# Fitting a minibinder to a PqqD family protein

A tyrosine stood out from a strand of the target, a PqqD family protein from Pseudomonadota, and the 70-residue starting binder met it with both backbone and side chains. All structures and effects described here came from computation, not experiment.

Target sequence: MPEEKLQRSKDLLGAAVGEEFLMMSIEKGSYFSLNSVGARIWELLENPLTVGELVIRLAEEYDVSPDTCRNEVETFLTALRERGMLN

Starting binder: PPRRRSSRRPDSLDPEVYENPIDLRNLSDEEIEAEVERQAEEERREYGPRVPLHPEEAVELIREARRLLA

Predicted structure:
Amino acid sequence: MPEEKLQRSKDLLGAAVGEEFLMMSIEKGSYFSLNSVGARIWELLENPLTVGELVIRLAEEYDVSPDTCRNEVETFLTALRERGMLN
Amino acid sequence: PPRRRSSRRPDSLDPEVYENPIDLRNLSDEEIEAEVERQAEEERREYGPRVPLHPEEAVELIREARRLLA
Repeated sequence: MPEEKLQRSKDLLGAAVGEEFLMMSIEKGSYFSLNSVGARIWELLENPLTVGELVIRLAEEYDVSPDTCRNEVETFLTALRERGMLN
Repeated sequence: PPRRRSSRRPDSLDPEVYENPIDLRNLSDEEIEAEVERQAEEERREYGPRVPLHPEEAVELIREARRLLA
């Protein structure tokens, strides 16, 4: 069954800087930065994905167990939601 | 030779997001750079050396955002 897709807020203007990513909220004027792994997650979410799809892709790219990957991804996504970065 | 970027991080991703909640839209370029630097320094003290520090790039991003809002 399809799960809810994660979707990036359209209120953000961003640019890659090296492996990291910088963003600004257009409505609030606040600034965000993502480390390299956070930036990769953000890049993957250019198209909406479920958490499961995101975890599968990250586990293919990084030397991490699926359980650790899911836990860290979910913690990170909660942080993004709290900051209004996901719909 | 370059490999997967995570090969040096045993069983960890460690994705991080950092926020400066201050409204930067009406600050001068110099004020923006100083505020980004100040917050990066505070976060580095609290969370360690993994805090991104990009004040010049933050200024450029905010300039671009101002153009879109004007």

That tyrosine was target Y31. The binder's strand paired with target Y31 and S33, the loop before it lay across the target's helices, and its second helix covered target L13, L22 and M24. Each variant was made from the best design so far, called the reference, and compared with it. Edits always refer to the binder.

## The second helix and the loop before the strand

The first variant carried L68->H, replacing a second-helix leucine that rested against target L13. It was predicted to stick to the target about as well as the reference and was not kept. Histidine touched the same leucine, so its ring seemed an adequate substitute.

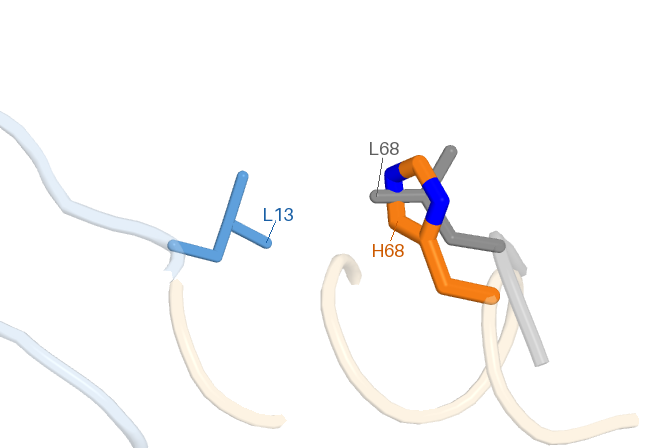
L68->H beside target L13, with the old side chain gray, the new one orange and target residues blue. Only one of the repeated predictions is pictured each time, with dashes for its possible hydrogen bonds; only those that persist from model to model count as bonds in the text.

In E16->R + I62->L, the loop glutamate had hydrogen-bonded to target N35 through its backbone, and the helix isoleucine had touched target M24. Once both edits were introduced, the predicted interaction strengthened, and this variant became the reference. R16 kept the backbone bonds, which need no particular charge, while L62 reached target Y31 as well as M24. Neither edit could be credited alone.

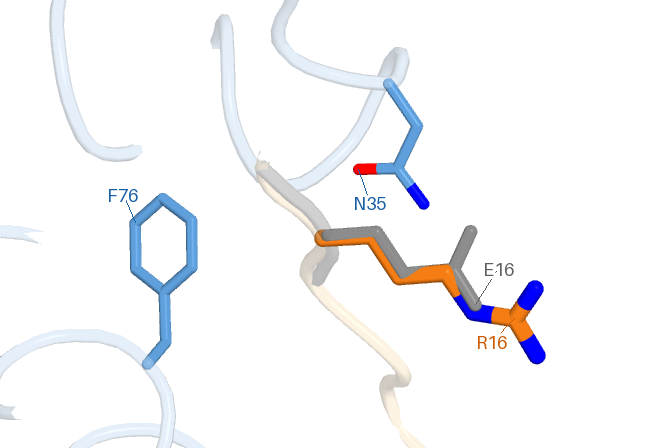
E16->R with target N35 and F76.

L68->T returned to the leucine that now lay against target I26. It presumably made the binder inferior to the reference and was dropped. Threonine made no lasting target contact. Since histidine had been tolerated, short reach was a likelier cause than polarity.

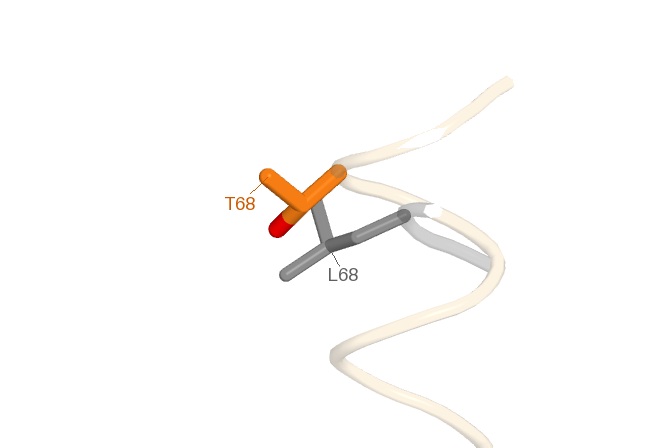
L68->T, with the old binder laid onto the new pose and no target residue close enough to draw.

R4->V + S12->N changed loop residues that had only grazed the target, R4 at E61 and S12 at T68 and E72. The binder bearing them was predicted to hold on about as well as the reference, which stayed. V4 had no steady partner and N12 merely brushed target D63, suggesting that little depended on either side chain.

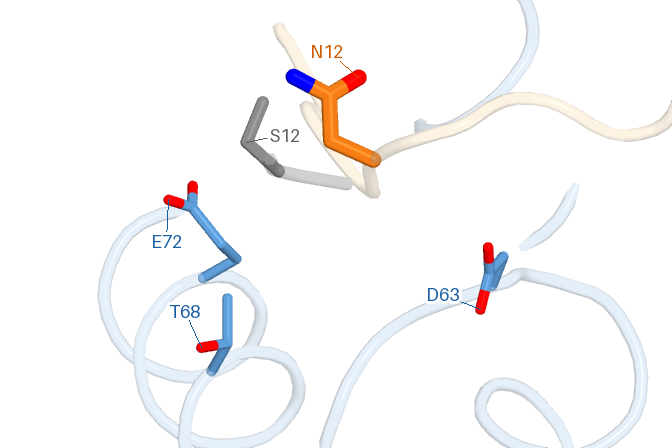
S12->N with target D63, T68 and E72.

L13->K + E19->V altered a loop leucine nestled among target V37, Y62 and V64, and a strand glutamate lying against target F32. The predicted interaction weakened drastically, and the pair was discarded. The binder could no longer be placed reliably on the target. Burying a lysine's charge among nonpolar side chains was a plausible cause, but losing the glutamate could also have mattered.

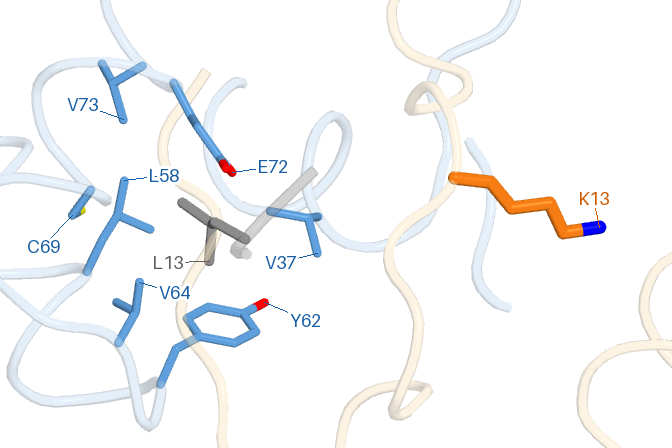
L13->K laid onto the earlier design's pose, among target residues including V37, Y62, V64 and C69.

## The target's strands and their surroundings

A58->P replaced a second-helix alanine that skimmed target A15, A16, V17 and L22. In terms of binding, it presumably left the binder inferior to the reference and was set aside. Proline touched target V17, but binder L53 lost its contact with that valine. Lacking a backbone NH, proline may have distorted the helix.

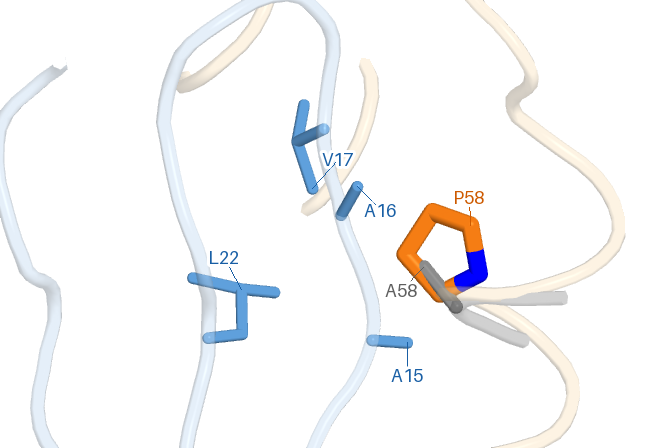
A58->P with target A15, A16, V17 and L22.

R3->F changed an arginine in the N-terminal tail that lightly touched target E60, E61 and Y62. This binder was expected to stick about as well as the reference and was not adopted. The ring settled against target E61, Y62 and D63, but contact between a probably flexible tail and a largely acidic surface seemed to be worth little.

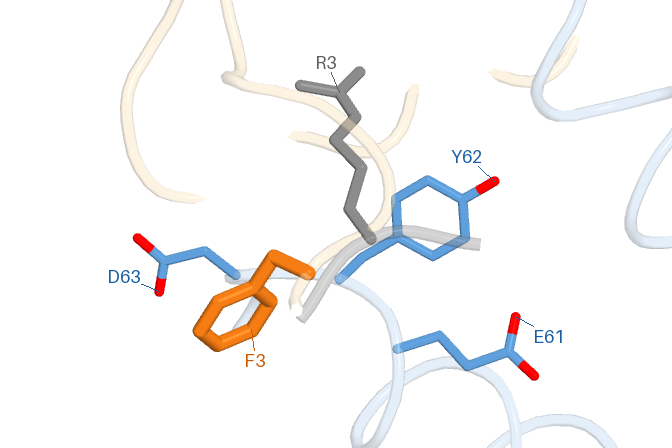
R3->F with target E61, Y62 and D63.

Q39->H edited a first-helix glutamine that touched target V17 and L22 and hydrogen-bonded to target E20. With it introduced, the computed interaction strengthened, and the variant became the reference. Histidine stayed against L22 and hydrogen-bonded to target Y31 instead. A ring offering both a flat face and polar nitrogens may have suited this partly polar surface.

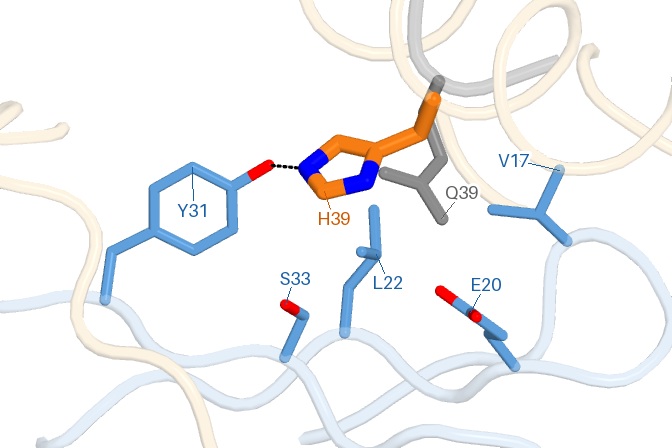
Q39->H with target V17, E20, L22, Y31 and S33.

In S6->F + Y47->K, the tail serine had touched target Y62, while the first-helix tyrosine had covered target E19, E20 and S36, hydrogen-bonding to the latter two. The pair presumably made the binder inferior to the reference and was not kept. F6 found no stable partner, and K47 formed a salt bridge with target E19 and a hydrogen bond with S36. These may not have repaid the loss of the ring, although the edits were not separated.

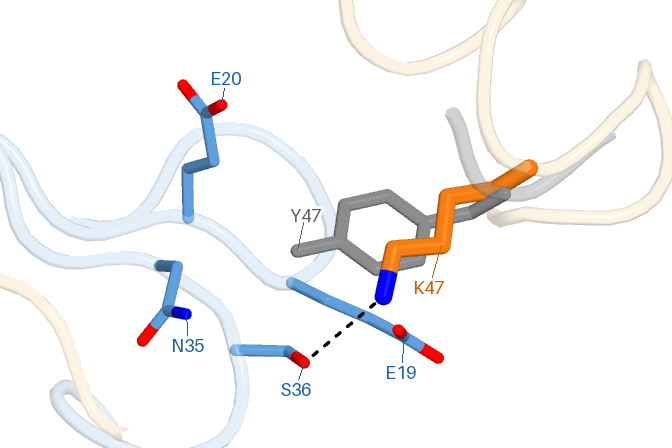
Y47->K with target E19, E20, N35 and S36.

L62->V shortened the helix residue lying on target M24. The binder bearing it was predicted to stick far better than the reference and replaced it. Valine still touched M24, while binder L24 regained a backbone hydrogen bond to target G29 and binder R25 came back against M24. A side chain smaller than leucine or isoleucine may have let the neighboring loop settle closer.

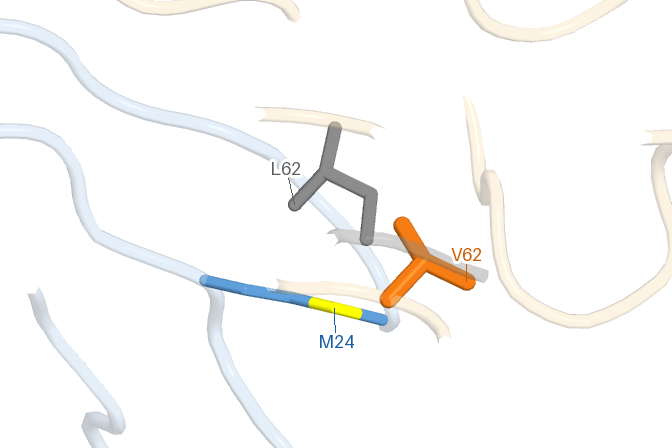
L62->V beside target M24, with the old binder laid onto the new pose.

Y18->T changed a strand residue whose backbone paired with target S33. Once it was introduced, the predicted interaction weakened sharply, and it was dropped. Threonine kept the pairing, so the residue's own contacts did not explain the result. Binder V36 and P52 lost contact with target Y31 and E20 respectively, hinting that the ring had supported the binder's shape.

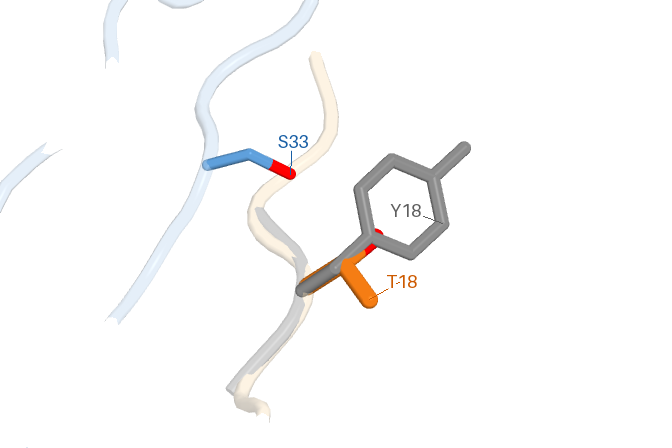
Y18->T with target S33.

In R25->D + L68->F, the loop arginine had stretched along target M24, K28 and G29 and hydrogen-bonded to the backbone of I26 and E27. The leucine had touched target L13. Together the edits presumably made the binder inferior to the reference, which stood. D25 had no steady contact, and F68 only grazed target I26. Aspartate cannot donate side-chain hydrogen bonds to backbone carbonyls as arginine does, though the phenylalanine may have shared the blame.

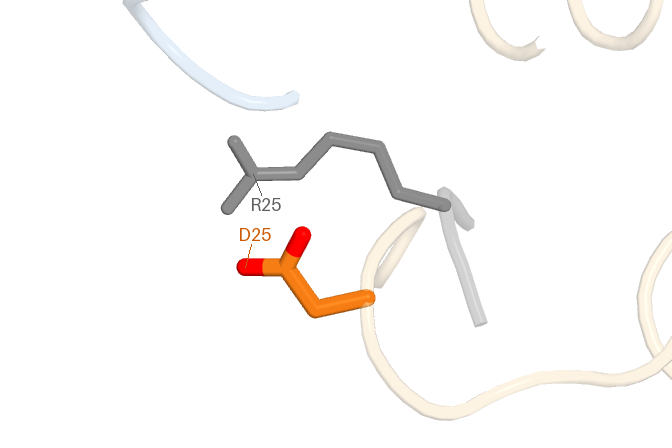
R25->D, with the old binder laid onto the new pose and no target residue near enough to draw.

## The tail, the loop and the helix face

R5->Q + D14->G replaced a tail arginine that brushed target Y62 and a loop aspartate whose backbone bonded to target N35 and E72. This binder was predicted to stick about as well as the reference and was not carried forward. Q5 had no regular partner, and glycine kept the backbone bonds, which apparently did not need a side chain.

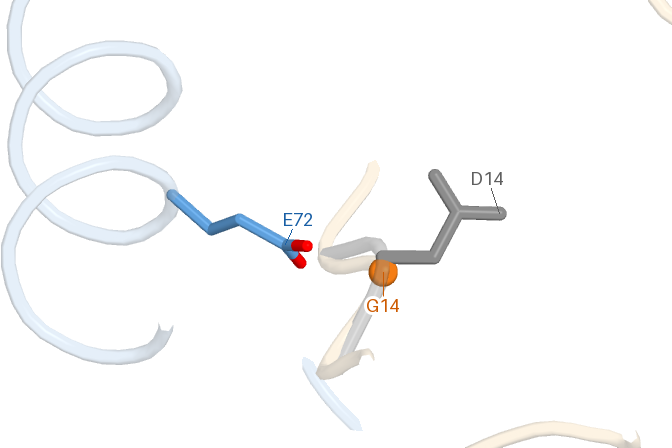
D14->G with target E72.

S12->T edited a serine that by now hydrogen-bonded to target E72. The computed interaction persisted essentially unaltered, and serine was retained. Threonine made the same bond, its extra methyl group seemingly adding nothing.

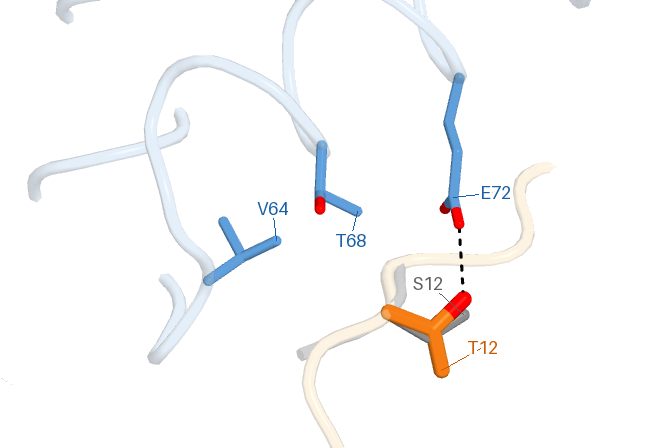
S12->T with target V64, T68 and E72.

R5->Q was then tried alone, again removing the arginine's faint contact with target Y62. It presumably left the binder on par with the reference, which was unchanged. Glutamine just reached target E61, consistent with a peripheral role.

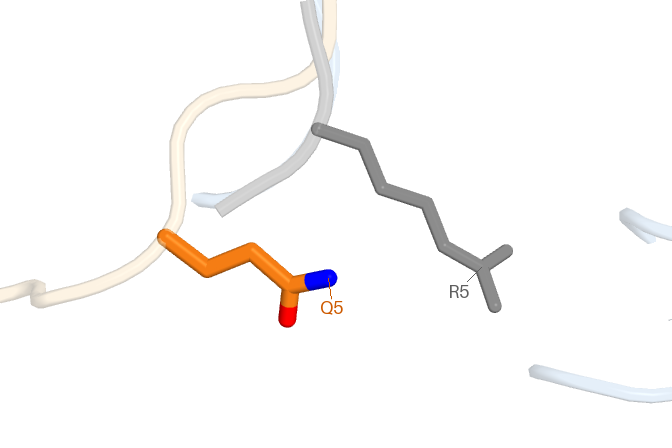
R5->Q, with the old binder laid onto the new pose and no target residue within drawing range.

R8->E reversed the charge of a tail residue with no steady target contact. The binder bearing it was expected to stick about as well as the reference and was not kept. Glutamate found no partner either, which probably explained why the charge hardly mattered.

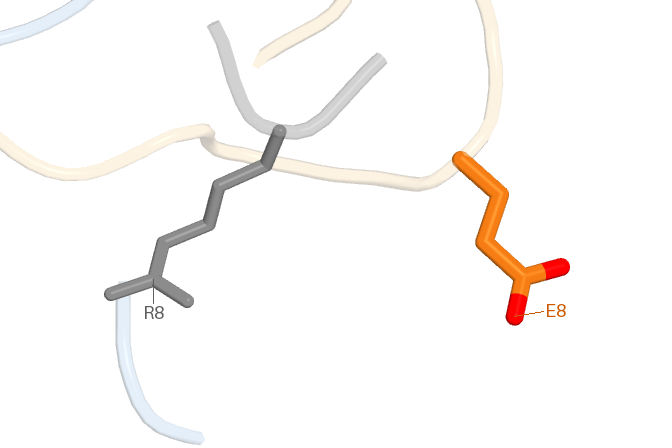
R8->E, with the old binder laid onto the new pose and no target residue close enough to show.

L61->H replaced a second-helix leucine seated among target L13, G14, L22, M23 and M24. With this edit, the predicted interaction weakened greatly, and leucine stayed. Histidine hydrogen-bonded to the backbone of target G14 and touched A15, but left the leucines and methionines. Unlike position 68 at the rim, this enclosed site seemed to need a nonpolar side chain.

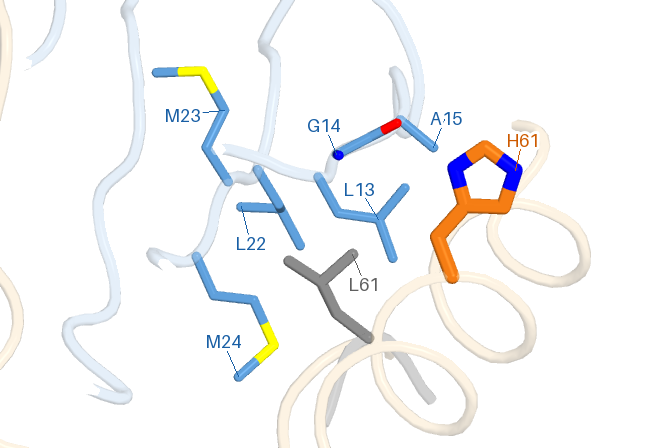
L61->H with target L13, G14, A15, L22, M23 and M24.

D11->G removed a loop side chain that hydrogen-bonded to target S65 and T68. It presumably left the binder on par with the reference and was not adopted. Glycine made a backbone hydrogen bond with target D63 instead. Either this compensated, or the aspartate's bonds had been worth little.

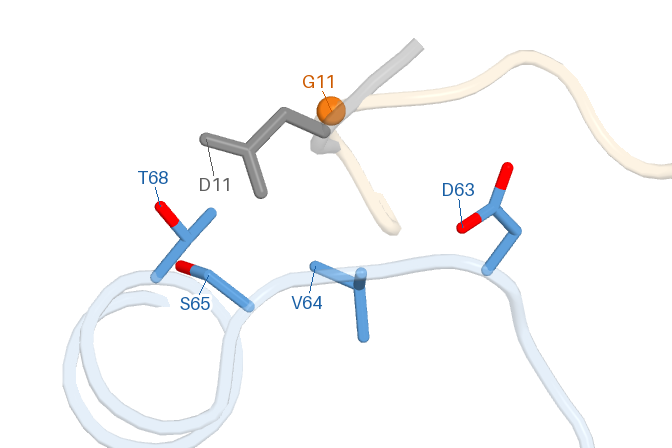
D11->G with target D63, V64, S65 and T68.

D11->W put a large ring in place of the same aspartate beside target S65 and T68. This binder was predicted to stick far worse than the reference and was discarded. Tryptophan pushed in among target V37, L58, Y62, V64, C69, E72 and V73, while binder L13 lost contact with Y62 and V64. The ring apparently competed for the leucine's pocket, so its extensive contacts came at a cost.

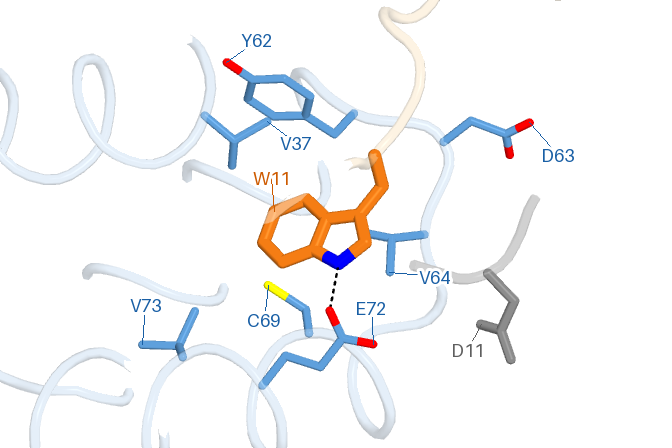
D11->W, with the old binder laid onto the new pose, among target residues including V37, Y62, V64, C69 and E72.

## The whole interface

The best design was the one reached with L62->V, differing from the start by E16->R + Q39->H + I62->V. Its complex was modelled with confidence, and its predicted binding was far better than the starting binder's.

Final binder: PPRRRSSRRPDSLDPRVYENPIDLRNLSDEEIEAEVERHAEEERREYGPRVPLHPEEAVELVREARRLLA

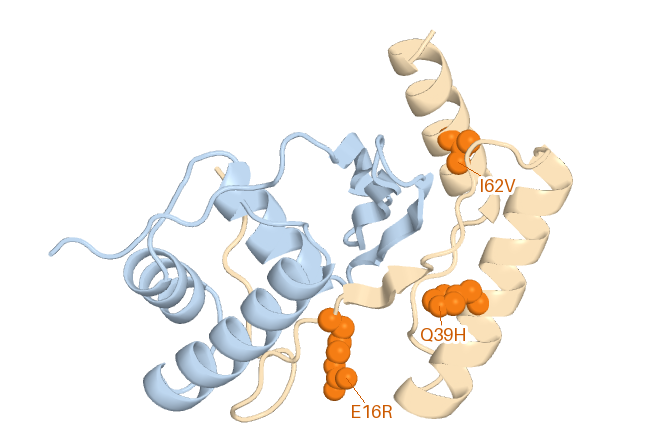
The final complex, with the target pale blue, the binder pale orange and side chains that differ from the start as orange spheres.

The predictions favored nonpolar anchors: binder L61 among target L13, L22 and M24, and probably binder L13 in the pocket of target V37, Y62, V64 and C69. Binder P15 and V17, never edited, covered the surface around target F76. Between these patches, the backbone of binder residues 16 to 20 paired with target N35, S33 and Y31.

Around that core, the predictions favored a small valine at binder position 62, histidine over glutamine at 39, tyrosine at 18, and enough reach at 68. On evidence from paired edits only, they also favored keeping binder R25 and Y47. The tail and positions 12 and 14 tolerated substitution. The predictions argued against a polar ring at 61, proline at 58, threonine at 18 or 68, a bulky residue at 11, and probably a charge at 13.